User: The target is a DUF2218 domain-containing protein from Acinetobacter, and the binder is a nanobody.
Target sequence: MMNSSAHIQTTQASRIAKRLLNHWKHKFDVVDNATLYQIMMPTATILLMPQTDELVVKIQVKDAATDLSYLEQVVLDHLSRMAQTELSAVWQHH
Starting nanobody sequence: QVKLQESGGGLVQPGESLTLSCAVSVRIDRNVRSGWYRQAPGKQREMVASIDMLDDTDYLDSVKGRFTVSRDNTKNTVKLQMNSLKPEDTAIYYCNAYLSVSGVFGDYWGQGTQVTVSS

Predicted starting complex, target first:
Amino acid sequence: MMNSSAHIQTTQASRIAKRLLNHWKHKFDVVDNATLYQIMMPTATILLMPQTDELVVKIQVKDAATDLSYLEQVVLDHLSRMAQTELSAVWQHH
Amino acid sequence: QVKLQESGGGLVQPGESLTLSCAVSVRIDRNVRSGWYRQAPGKQREMVASIDMLDDTDYLDSVKGRFTVSRDNTKNTVKLQMNSLKPEDTAIYYCNAYLSVSGVFGDYWGQGTQVTVSS
């Protein structure tokens, strides 16, 4: 079982997280707690924790067959679309 | 070597349909996203449709409801169904994939296929 986390520098963390949650709530079960947003995918849970100057993202894999590096790229790609600018992340694996 | 080969372009009349296909030389079930871009003469290349590994799709506003992107992982192909074609859809259509080769993610492009909708 592998987990990943990243700290994404942005002053728009709450807006970006909310927009991604709203985008994905039509496809996945979500939890909207303003300090912690959760998106429950079949193979992983995505946690979005907005802070003042950063968005903390965690990916908790449920299935060992899940390719974590690909999921990291999908999550970052979607966050960048919500931010309407390219975002950068350095993923820490646990 | 990753190679993308488009097919299915051609000349059609307004209101007709075309299906574009893109054969990808590597497994597409490992790509982050695949899709189609187009470029008309004198215009910048623009994204038309994309599909990611979660089957989440995105479309250019002017093609929503008319075009459908899909993939077939068993045949390693990405398709674009284009319905209700209009003269403004005339362009060279390029297949694109963003995927990892030997642990390095990158974009790969086809050479393009011409779609012409007569006016």
């Amino acid at each position: 079982m592998m987990n990943s986390s990243a700290h994404i520098q942005t002053t728009q963390a709450s807006r970006i997280a909310k927009r991604l949650l709203n985008h994905w709530k039509h496809k996945f079960d979500v939890v909207d707690n303003a300090t912690l947003y959760q998106i429950m995918m079949p193979t992983a849970t995505i946690l979005l924790m907005p802070q003042t100057d950063e968005l903390v993202v965690k990916i908790q894999v449920k299935d060992a067959a899940t390719d974590l590096s690909y999921l990291e790229q999908v999550v970052l790609d979607h966050l960048s679309r919500m931010a309407q600018t390219e975002l950068s992340a350095v993923w820490q694996h646990h | 070597q990753v190679k993308l080969q488009e097919s299915g372009g051609g000349l059609v009349q307004p209101g007709e349909s075309l299906t574009l296909s893109c054969a990808v030389s590597v497994r597409i079930d490992r790509n982050v996203r695949s899709g189609w871009y187009r470029q008309a003469p004198g215009k910048q290349r623009e994204m038309v449709a994309s599909i990611d590994m979660l089957d989440d799709t995105d479309y250019l506003d002017s093609v929503k409801g008319r075009f459908t992107v899909s993939r077939d992982n068993t045949k390693n192909t990405v398709k674009l169904q284009m319905n209700s074609l209009k003269p403004e859809d005339t362009a060279i259509y390029y297949c694109n994939a963003y995927l990892s080769v030997s642990g390095v993610f990158g974009d790969y492009w086809g050479q393009g296929t011409q779609v012409t909708v007569s006016s």
Every structure and every verdict on binding here is computed by structure prediction; none has been measured. In the first step, two mutations go into the starting design together: Arg30 to Leu in CDR1 and Ser100 to Gly in CDR3. What did the old residues touch, and how would you characterise the predicted binding outcome?

Reply: Residue numbers simply count along each chain. The binder's Arg30 only brushes the target's Tyr70, while its Ser100 lies against that same tyrosine and hydrogen-bonds to it through its backbone. The predicted outcome is impaired binding, by a plain margin, so the starting design stays the current lead. The model finds no settled placement for the double mutant, so there are no new contacts to read. Glycine may leave CDR3 more flexible, but the pair doesn't show which mutation matters more.

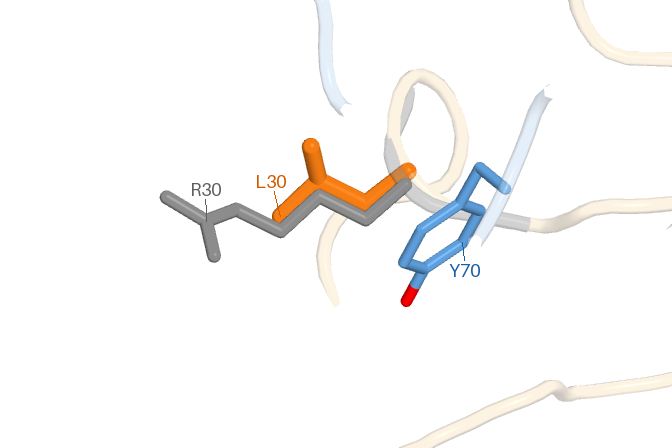
Binder residue 30 as Arg (gray) and as Leu (orange), laid onto the earlier design's pose beside the target's Tyr70 (blue). Throughout, dashed lines are the polar contacts of just the one model drawn; the description keeps to bonds found in a majority of the models.

User: Next, on the starting design, Arg33 to Lys in CDR1 comes with Asp52 to Gly in CDR2. Does predicted binding survive intact?

Reply: Arg33 forms a salt bridge with the target's Asp77, and Asp52 hydrogen-bonds to the target's His78. The prediction is no: binding weakens plainly, and the starting design remains the lead. The model no longer commits to one way of docking. Lysine keeps the positive charge, but glycine has no side chain with which to replace the aspartate's acidic group. Losing that group beside a histidine is a likely contributor, though the two mutations aren't separated.

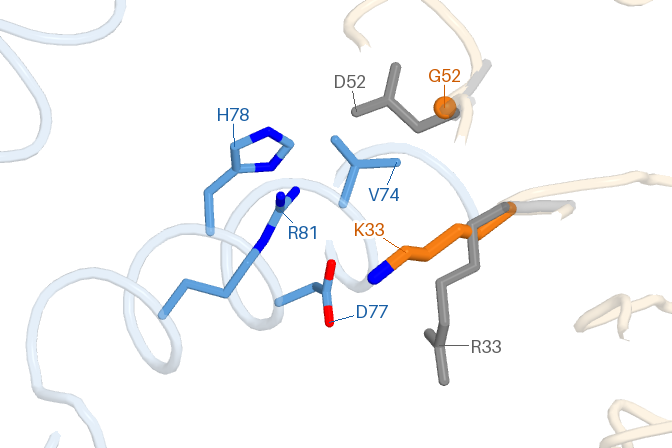
Arg33 to Lys and Asp52 to Gly, laid onto the earlier design's pose, with the target's Val74, Asp77, His78 and Arg81.

User: Now two CDR2 mutations on the same lead: Met53 to Pro and Asp58 to Trp. True or false: they would cost the binder some of its predicted binding?

Reply: Before the change, Met53 rests on the target's Tyr70 and Val74, and Asp58 makes a salt bridge with the target's Arg81. The answer is false: the design is predicted to gain binding, by a plain margin. It becomes the current lead, carrying Pro53 and Trp58.

Pro53 has no lasting contact of its own, while Trp58 now lies against Arg81. The binder's Arg33 also packs on Asp77, and its Met47 reaches Arg81. There are losses too: Leu54 lets go of Met41 and Val74, and Asp55 gives up a backbone hydrogen bond to Lys27. Tryptophan's broad aromatic surface may suit the arginine, but the mixed contacts don't fully explain the gain or divide it between the two mutations.

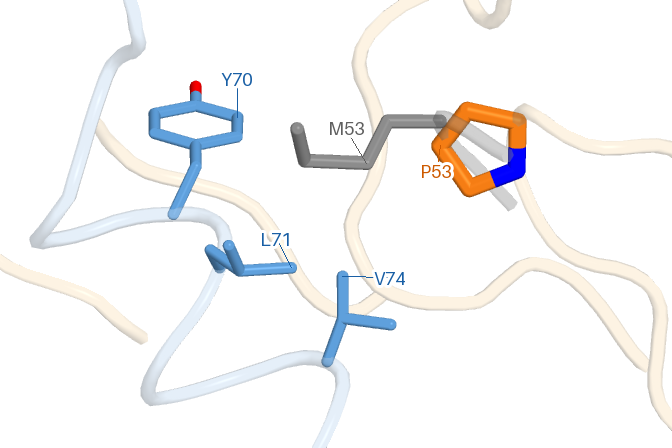
Met53 to Pro in CDR2, with the target's Tyr70, Leu71 and Val74.

User: On this new lead, Arg30 to Tyr and Asp52 to Tyr go in together. Do they confer improved recognition, as predicted?

Reply: Arg30 still only grazes the target's Tyr70. Asp52 both hydrogen-bonds to and packs against His78. The answer is no: predicted recognition worsens by a large margin, and the lead is unchanged. Neither tyrosine has a contact that can be trusted, because the complex has no reliable predicted arrangement. At position 52, tyrosine is much bulkier than aspartate and lacks its negative charge, which probably sits poorly beside His78. How much the change at position 30 adds is unknown.

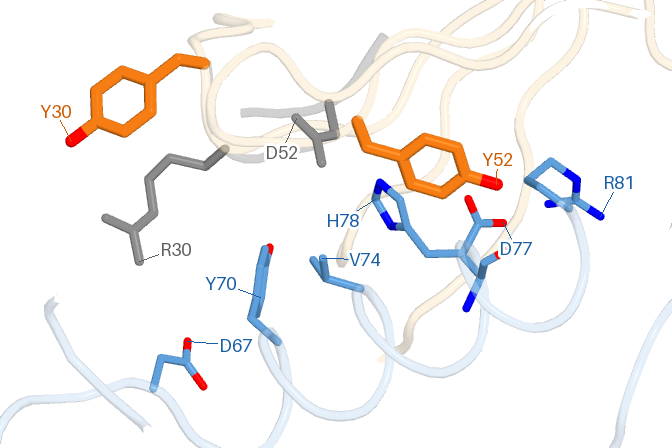
Arg30 to Tyr and Asp52 to Tyr, laid onto the earlier design's pose, with the target's Asp67, Tyr70, Val74, Asp77, His78 and Arg81.

User: The next step pairs Arg30 to Gly with Phe105 to Pro in CDR3. Is the binder improved, according to the prediction?

Reply: Arg30 has its slight touch on Tyr70, whereas Phe105 packs against both Tyr70 and Gln73 of the target. It appears not; binding is predicted to be far worse, and the lead stands. The modelled interface loses its definition, so neither replacement can be assigned a contact. Proline lacks phenylalanine's aromatic ring, so a lost hydrophobic surface next to Tyr70 is a reasonable suspect. Glycine at position 30 may contribute as well.

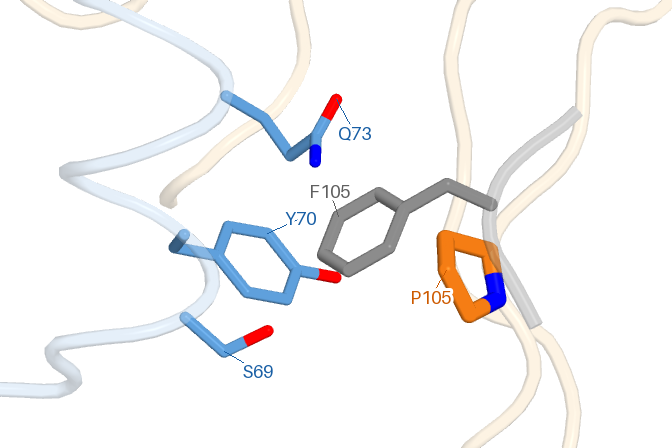
Phe105 to Pro in CDR3, laid onto the earlier design's pose, with the target's Ser69, Tyr70 and Gln73.

User: Two smaller residues next: Arg30 to Ser in CDR1 and Thr57 to Ser in CDR2. Characterise the predicted outcome.

Reply: Both old residues have only marginal contacts, Arg30 with the target's Tyr70 and Thr57 with its His23. Binding is nevertheless predicted to be severely impaired, and the lead is kept. The prediction settles on no dependable complex. Those faint contacts don't explain so large a drop. Serine does remove arginine's length and positive charge, but whether that is the cause can't be told from this pair.

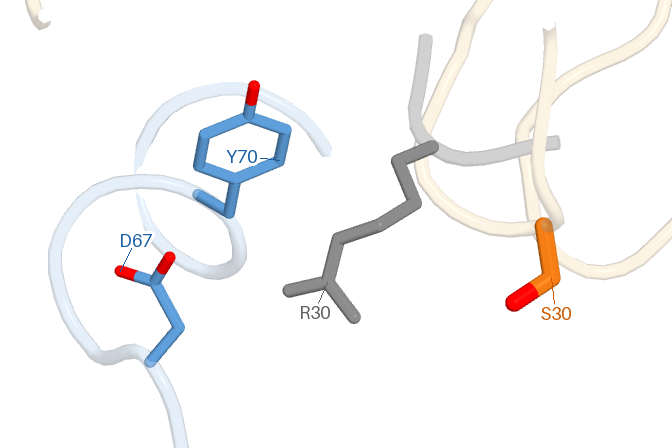
Arg30 to Ser in CDR1, laid onto the earlier design's pose, with the target's Asp67 and Tyr70.

User: Arg30 to Tyr returns, this time with Asp52 to His. Does predicted binding survive?

Reply: The old contacts are those of the lead: Arg30 lightly against Tyr70, Asp52 bonded to and packed on His78. No, binding is predicted to weaken greatly, so nothing is carried forward. Once more the model can't place the binder with confidence. Histidine can hydrogen-bond, but it doesn't supply aspartate's negative charge, and that may be what His78 is missing. Because Arg30 changes too, this remains a suspicion.

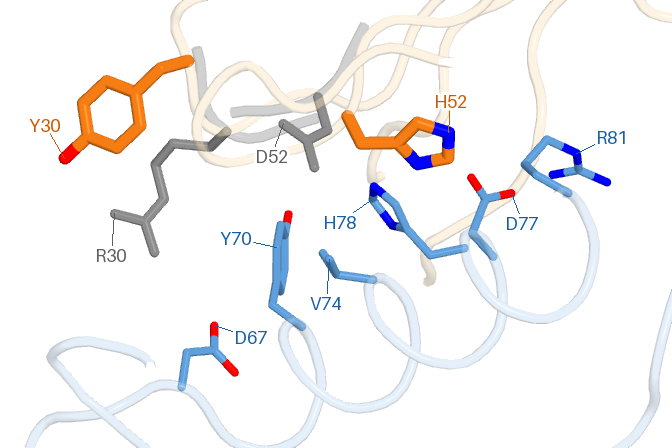
Arg30 to Tyr and Asp52 to His, laid onto the earlier design's pose, with the target's Asp67, Tyr70, Val74, Asp77, His78 and Arg81.

User: Consider Val32 to Ile in CDR1 with Asp52 to Asn in CDR2. True or false: the pair would cost the binder some of its predicted binding?

Reply: Val32 packs on the target's Tyr70, Gln73 and Val74, and Asp52 holds His78. True: a large loss is predicted, and the current lead stays as it was. No stable docking emerges from the model. Asparagine is close to aspartate in size and still polar, but it is uncharged, so the missing charge is a plausible reason. Isoleucine is only slightly larger than valine and equally greasy; this step can't say whether it helps or hurts.

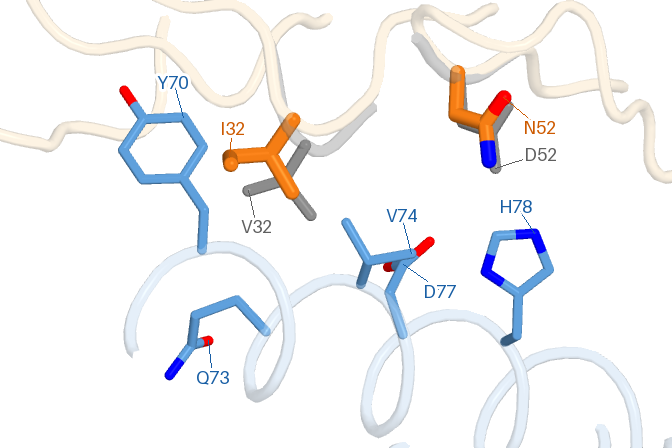
Val32 to Ile and Asp52 to Asn, laid onto the earlier design's pose, with the target's Tyr70, Gln73, Val74, Asp77 and His78.

User: Then Asp55 to Thr and Trp58 to Phe, both in CDR2. Is recognition predicted to improve?

Reply: In the lead, Asp55 barely meets the target's Lys27, and Trp58 lies against Arg81. No, predicted recognition worsens, plainly rather than drastically, and Trp58 stays in the lead. The new side chains have no trustworthy contacts to report. Phenylalanine is still aromatic but smaller than tryptophan, so it may cover Arg81 less well. Threonine also removes a negative charge near Lys27, and the two effects can't be separated.

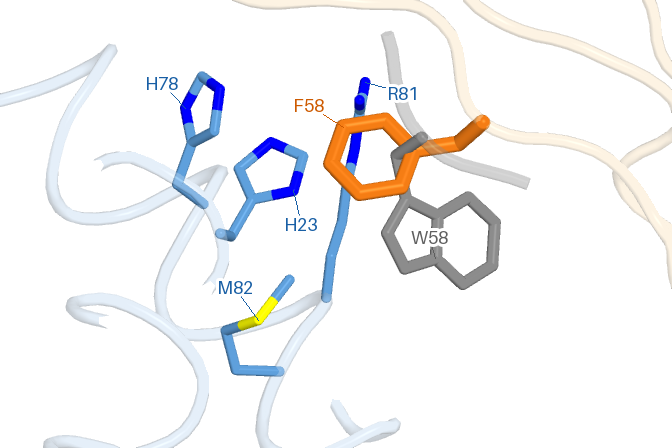
Trp58 to Phe in CDR2, with the target's His23, His78, Arg81 and Met82.

User: Arg33 to Lys comes back, now with Asp56 to Thr in CDR2. Is this binder improved by the pair?

Reply: Arg33 packs on and salt-bridges Asp77, while also sitting near the like-charged Arg81. Asp56 hydrogen-bonds to the target's His23, Trp24 and His78 and packs on His23 and Lys27. It appears not; binding is predicted to be far worse, and both old residues remain. The computed complex is too uncertain to show replacement contacts. Lysine is positive but lacks arginine's broader charged group, which may matter at Asp77. What threonine does on its own is left open.

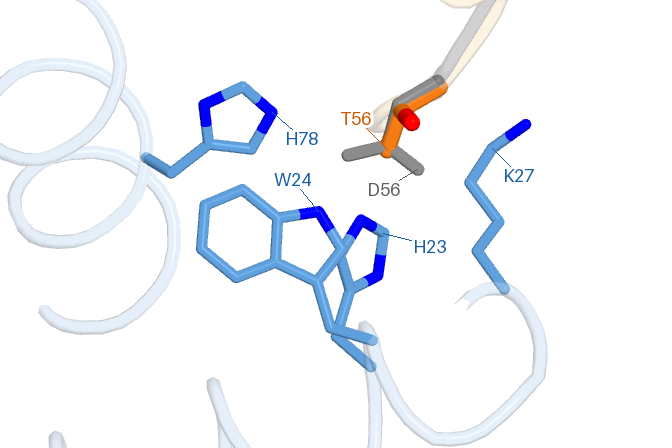
Asp56 to Thr in CDR2, laid onto the earlier design's pose, with the target's His23, Trp24, Lys27 and His78.

User: Trp58 to Leu is next, together with Tyr98 to Gln in CDR3. Characterise the predicted outcome.

Reply: Trp58 packs on the target's Arg81, and Tyr98 hydrogen-bonds to its Gln73. The outcome is badly impaired predicted binding, with no change of lead. The model offers no firm position for either new residue. Both mutations remove an aromatic ring: leucine is smaller than tryptophan, and glutamine keeps polarity but not tyrosine's ring. That shared loss may explain the drop, without showing which position dominates.

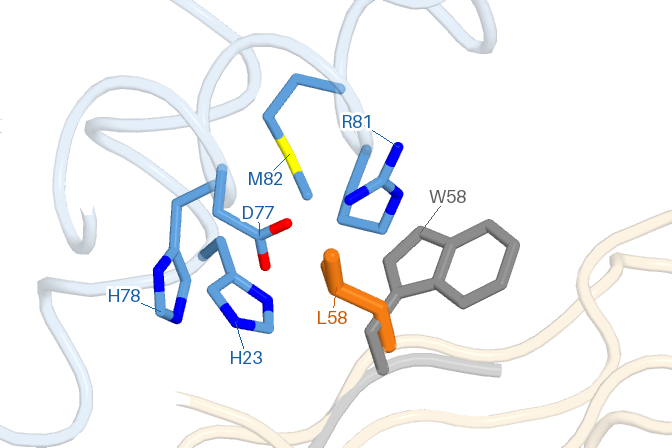
Trp58 to Leu in CDR2, laid onto the earlier design's pose, with the target's His23, Asp77, His78, Arg81 and Met82.

User: What about Arg33 to Lys with Leu54 to Ile in CDR2? Does predicted binding survive intact?

Reply: Arg33 has its salt bridge to Asp77. Leu54 packs on the target's Phe28 and hydrogen-bonds to Lys27 through its backbone. No, binding is predicted to weaken heavily, and the lead is retained. The interface again fails to resolve. Isoleucine is as hydrophobic as leucine and much the same size, though branched differently, so polarity can't be the problem at position 54. Lysine's poorer match to Asp77 is one candidate, but the contacts don't decide it.

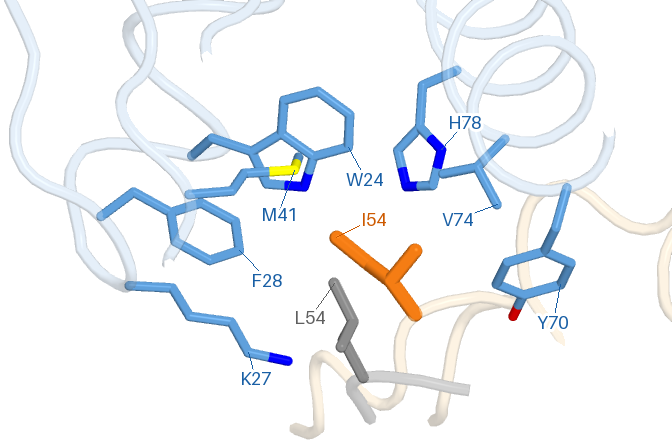
Leu54 to Ile in CDR2, with the target's Trp24, Lys27, Phe28, Met41, Tyr70, Val74 and His78.

User: Position 54 changes again, Leu54 to Phe, alongside Asp56 to Val. True or false: this would cost the binder some of its predicted binding?

Reply: Leu54 touches Phe28 and bonds to Lys27 through its backbone, while Asp56 has its hydrogen bonds to His23, Trp24 and His78. False: the pair is predicted to gain binding, and by a large margin. Phe54 and Val56 join the current lead.

Phe54 now spans the target's Trp24, Lys27, Phe28, Met41 and Val74, and keeps the backbone bond to Lys27. Val56 gives up the hydrogen bonds but packs on His23, Trp24 and Lys27. Elsewhere, Arg30 gains a backbone hydrogen bond to Tyr70, Val32 reaches Asp77, and Asp52 bonds to Trp24. The likely reason is that a larger aromatic side chain fills this mostly hydrophobic patch better, though Val56 may share the credit.

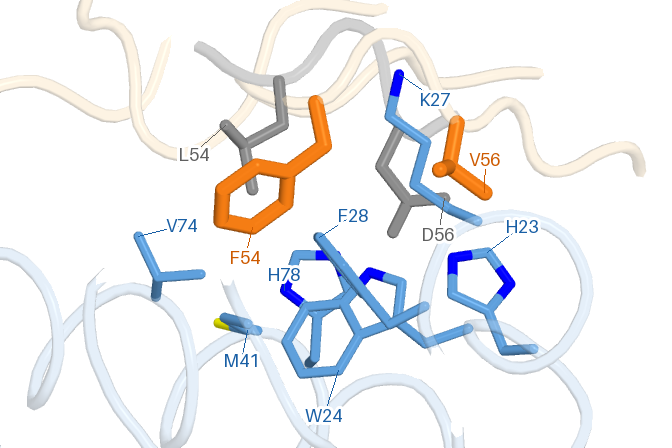
Leu54 to Phe and Asp56 to Val in CDR2, with the target's His23, Trp24, Lys27, Phe28, Met41, Val74 and His78.

User: On that lead, Arg33 to Asn is paired with Asp52 to His. Is improved recognition predicted?

Reply: Arg33 salt-bridges Asp77, and Asp52 now hydrogen-bonds to both Trp24 and His78. No, recognition is predicted to worsen greatly, and the lead is untouched. The model can't say where the new side chains would sit. Asparagine is neutral, so it can't rebuild the salt bridge, and histidine lacks aspartate's negative charge. Either loss could be responsible, or both.

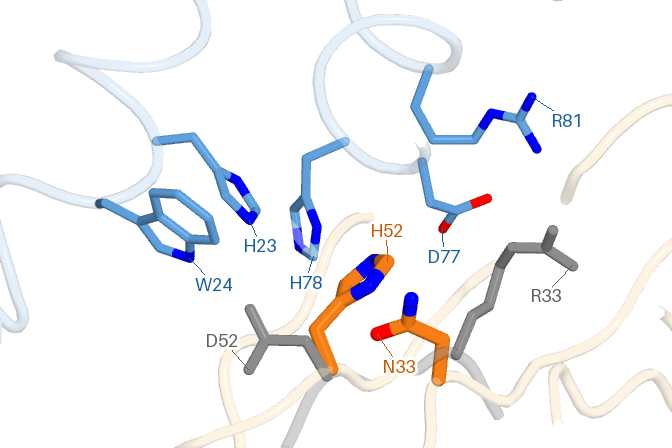
Arg33 to Asn and Asp52 to His, laid onto the earlier design's pose, with the target's His23, Trp24, Asp77, His78 and Arg81.

User: Now Phe54 to Leu, a return to the starting residue, with Phe105 to Trp in CDR3. Is the binder improved?

Reply: Phe54 covers Trp24, Lys27, Phe28, Met41 and Val74, and Phe105 packs on Tyr70 and Gln73. It appears not; binding is predicted to be far worse, so both phenylalanines stay. Here the new contacts are visible, in a shifted pose. Leu54 keeps Trp24, Lys27 and Phe28 but loses Met41, Val74 and the backbone bond. Trp105 leaves Tyr70 and Gln73 for Pro42, and Asp52 loses its bond to Trp24. Leucine's smaller surface fits the reduced coverage at position 54, but the shift can't be pinned on one mutation.

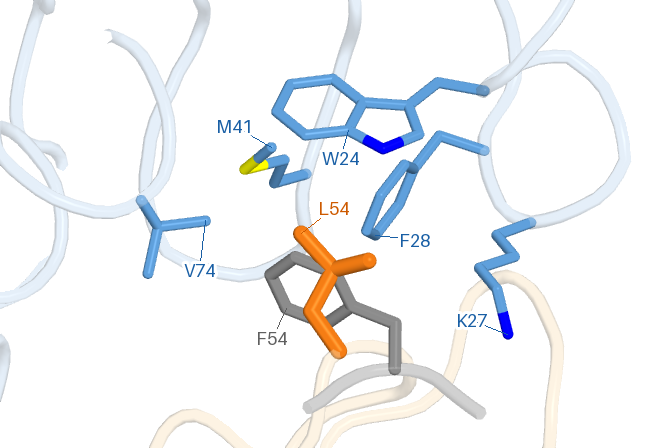
Phe54 to Leu in CDR2, with the target's Trp24, Lys27, Phe28, Met41 and Val74.

User: Pro53 to Leu and Thr57 to Pro come next, both in CDR2. Characterise the predicted outcome.

Reply: In this lead Pro53 packs on the target's Tyr70, and Thr57 just meets His23. Strongly impaired binding is predicted, and the lead is kept. The binder docks differently: Leu53 lies against Phe28, and Pro57 holds nothing consistently. Leucine is hydrophobic too, so greasiness alone evidently isn't enough. Proline's rigidity at position 57 might disturb the loop, but the contacts don't establish that.

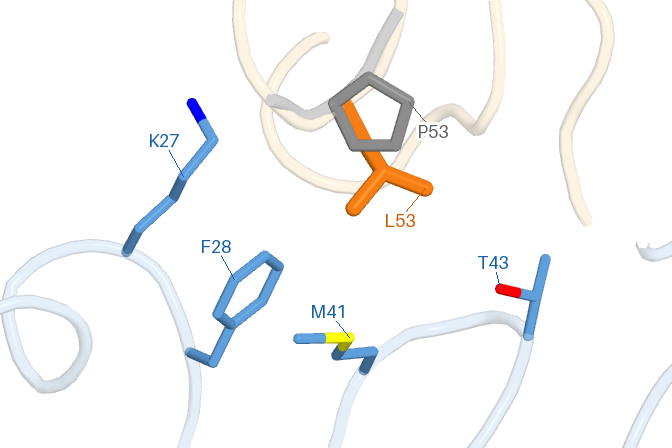
Pro53 to Leu in CDR2, the old binder laid onto the new pose, with the target's Lys27, Phe28, Met41 and Thr43.

User: Does predicted binding survive Val32 to Pro in CDR1 together with Phe54 to Lys in CDR2?

Reply: Val32 packs on Tyr70, Gln73, Val74 and Asp77, and Phe54 on its wide patch from Trp24 to Val74. No, a large weakening is predicted, and neither mutation is carried forward. No convincing complex remains in the model. Lysine puts a positive charge where a hydrophobic ring had been, close to the target's own Lys27, so it is a likely offender. Proline at position 32 may do harm as well.

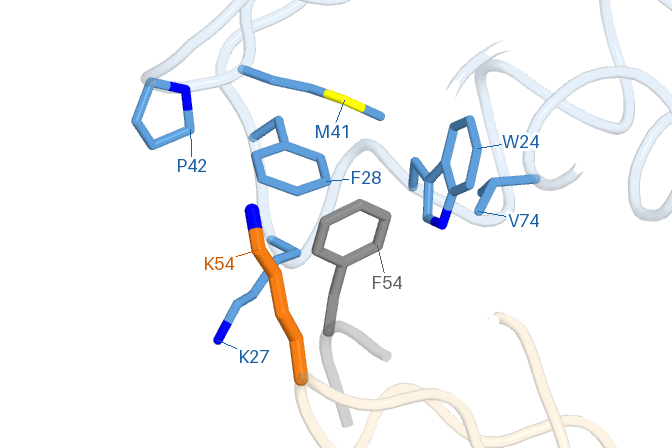
Phe54 to Lys in CDR2, laid onto the earlier design's pose, with the target's Trp24, Lys27, Phe28, Met41, Pro42 and Val74.

User: Two neighbours in CDR1 now: Asn31 to Ala and Val32 to Ile. True or false: they would cost the binder some of its predicted binding?

Reply: Asn31 scarcely reaches Tyr70, while Val32 packs on Tyr70, Gln73, Val74 and Asp77. False: binding is predicted to improve, by a plain margin, and the pair enters the lead. Ala31 is as peripheral as asparagine was, and Ile32 meets the same four residues as valine. Arg33 additionally packs on Arg81, and Asp52 gains a hydrogen bond to His23. Isoleucine's slightly larger hydrophobic side chain may fill the site better, but the pair leaves Ala31's share unknown.

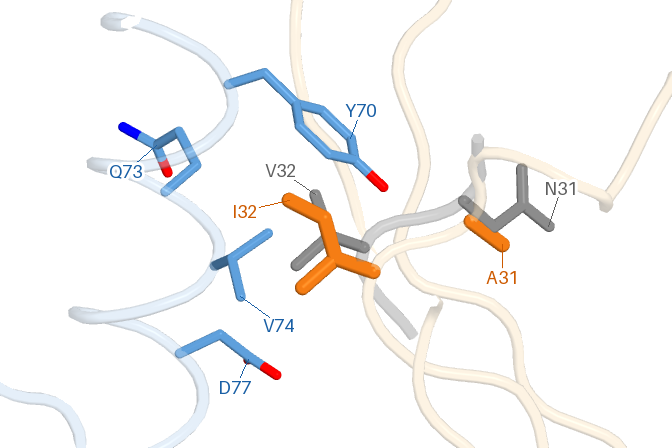
Asn31 to Ala and Val32 to Ile in CDR1, with the target's Tyr70, Gln73, Val74 and Asp77.

User: Which design ends up best, and what does this target want from a binder?

Reply: The last lead is the overall best, predicted to bind far better than the start. It carries Ala31, Ile32, Pro53, Phe54, Val56 and Trp58.
Final nanobody sequence: QVKLQESGGGLVQPGESLTLSCAVSVRIDRAIRSGWYRQAPGKQREMVASIDPFDVTWYLDSVKGRFTVSRDNTKNTVKLQMNSLKPEDTAIYYCNAYLSVSGVFGDYWGQGTQVTVSS

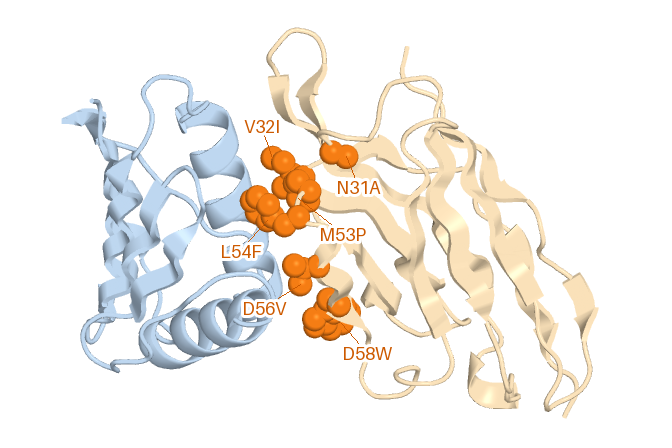
The whole final complex, with the target in pale blue, the binder in pale orange, and the side chains that differ from the start as orange spheres.

The predictions favor a hydrophobic core flanked by matched charges. Position 54 wants a large aromatic: phenylalanine covers Trp24, Lys27, Phe28, Met41 and Val74, whereas the designs with leucine, isoleucine or lysine there do worse. Position 32 wants a compact hydrophobic residue against Tyr70, Gln73 and Val74; isoleucine appears in one failed pair and one improved pair, so its partner matters. Valine at position 56 is compatible with the best design, even without aspartate's hydrogen bonds.

Among the polar positions, arginine at 33 is favored opposite Asp77, and aspartate at 52 near His23, Trp24 and His78. Every replacement tried at either one lowers predicted binding, though always alongside another mutation. Arg30 is similar: each pair that changes it fares worse, for reasons its contacts only partly reveal.

Tryptophan at 58, phenylalanine at 105 and tyrosine at 98 are also worth keeping, as is proline at 53, with the same caution about paired mutations. What the predictions advise against is a positive charge in the hydrophobic patch, loss of the acid at 52, and smaller side chains at 54 or 58.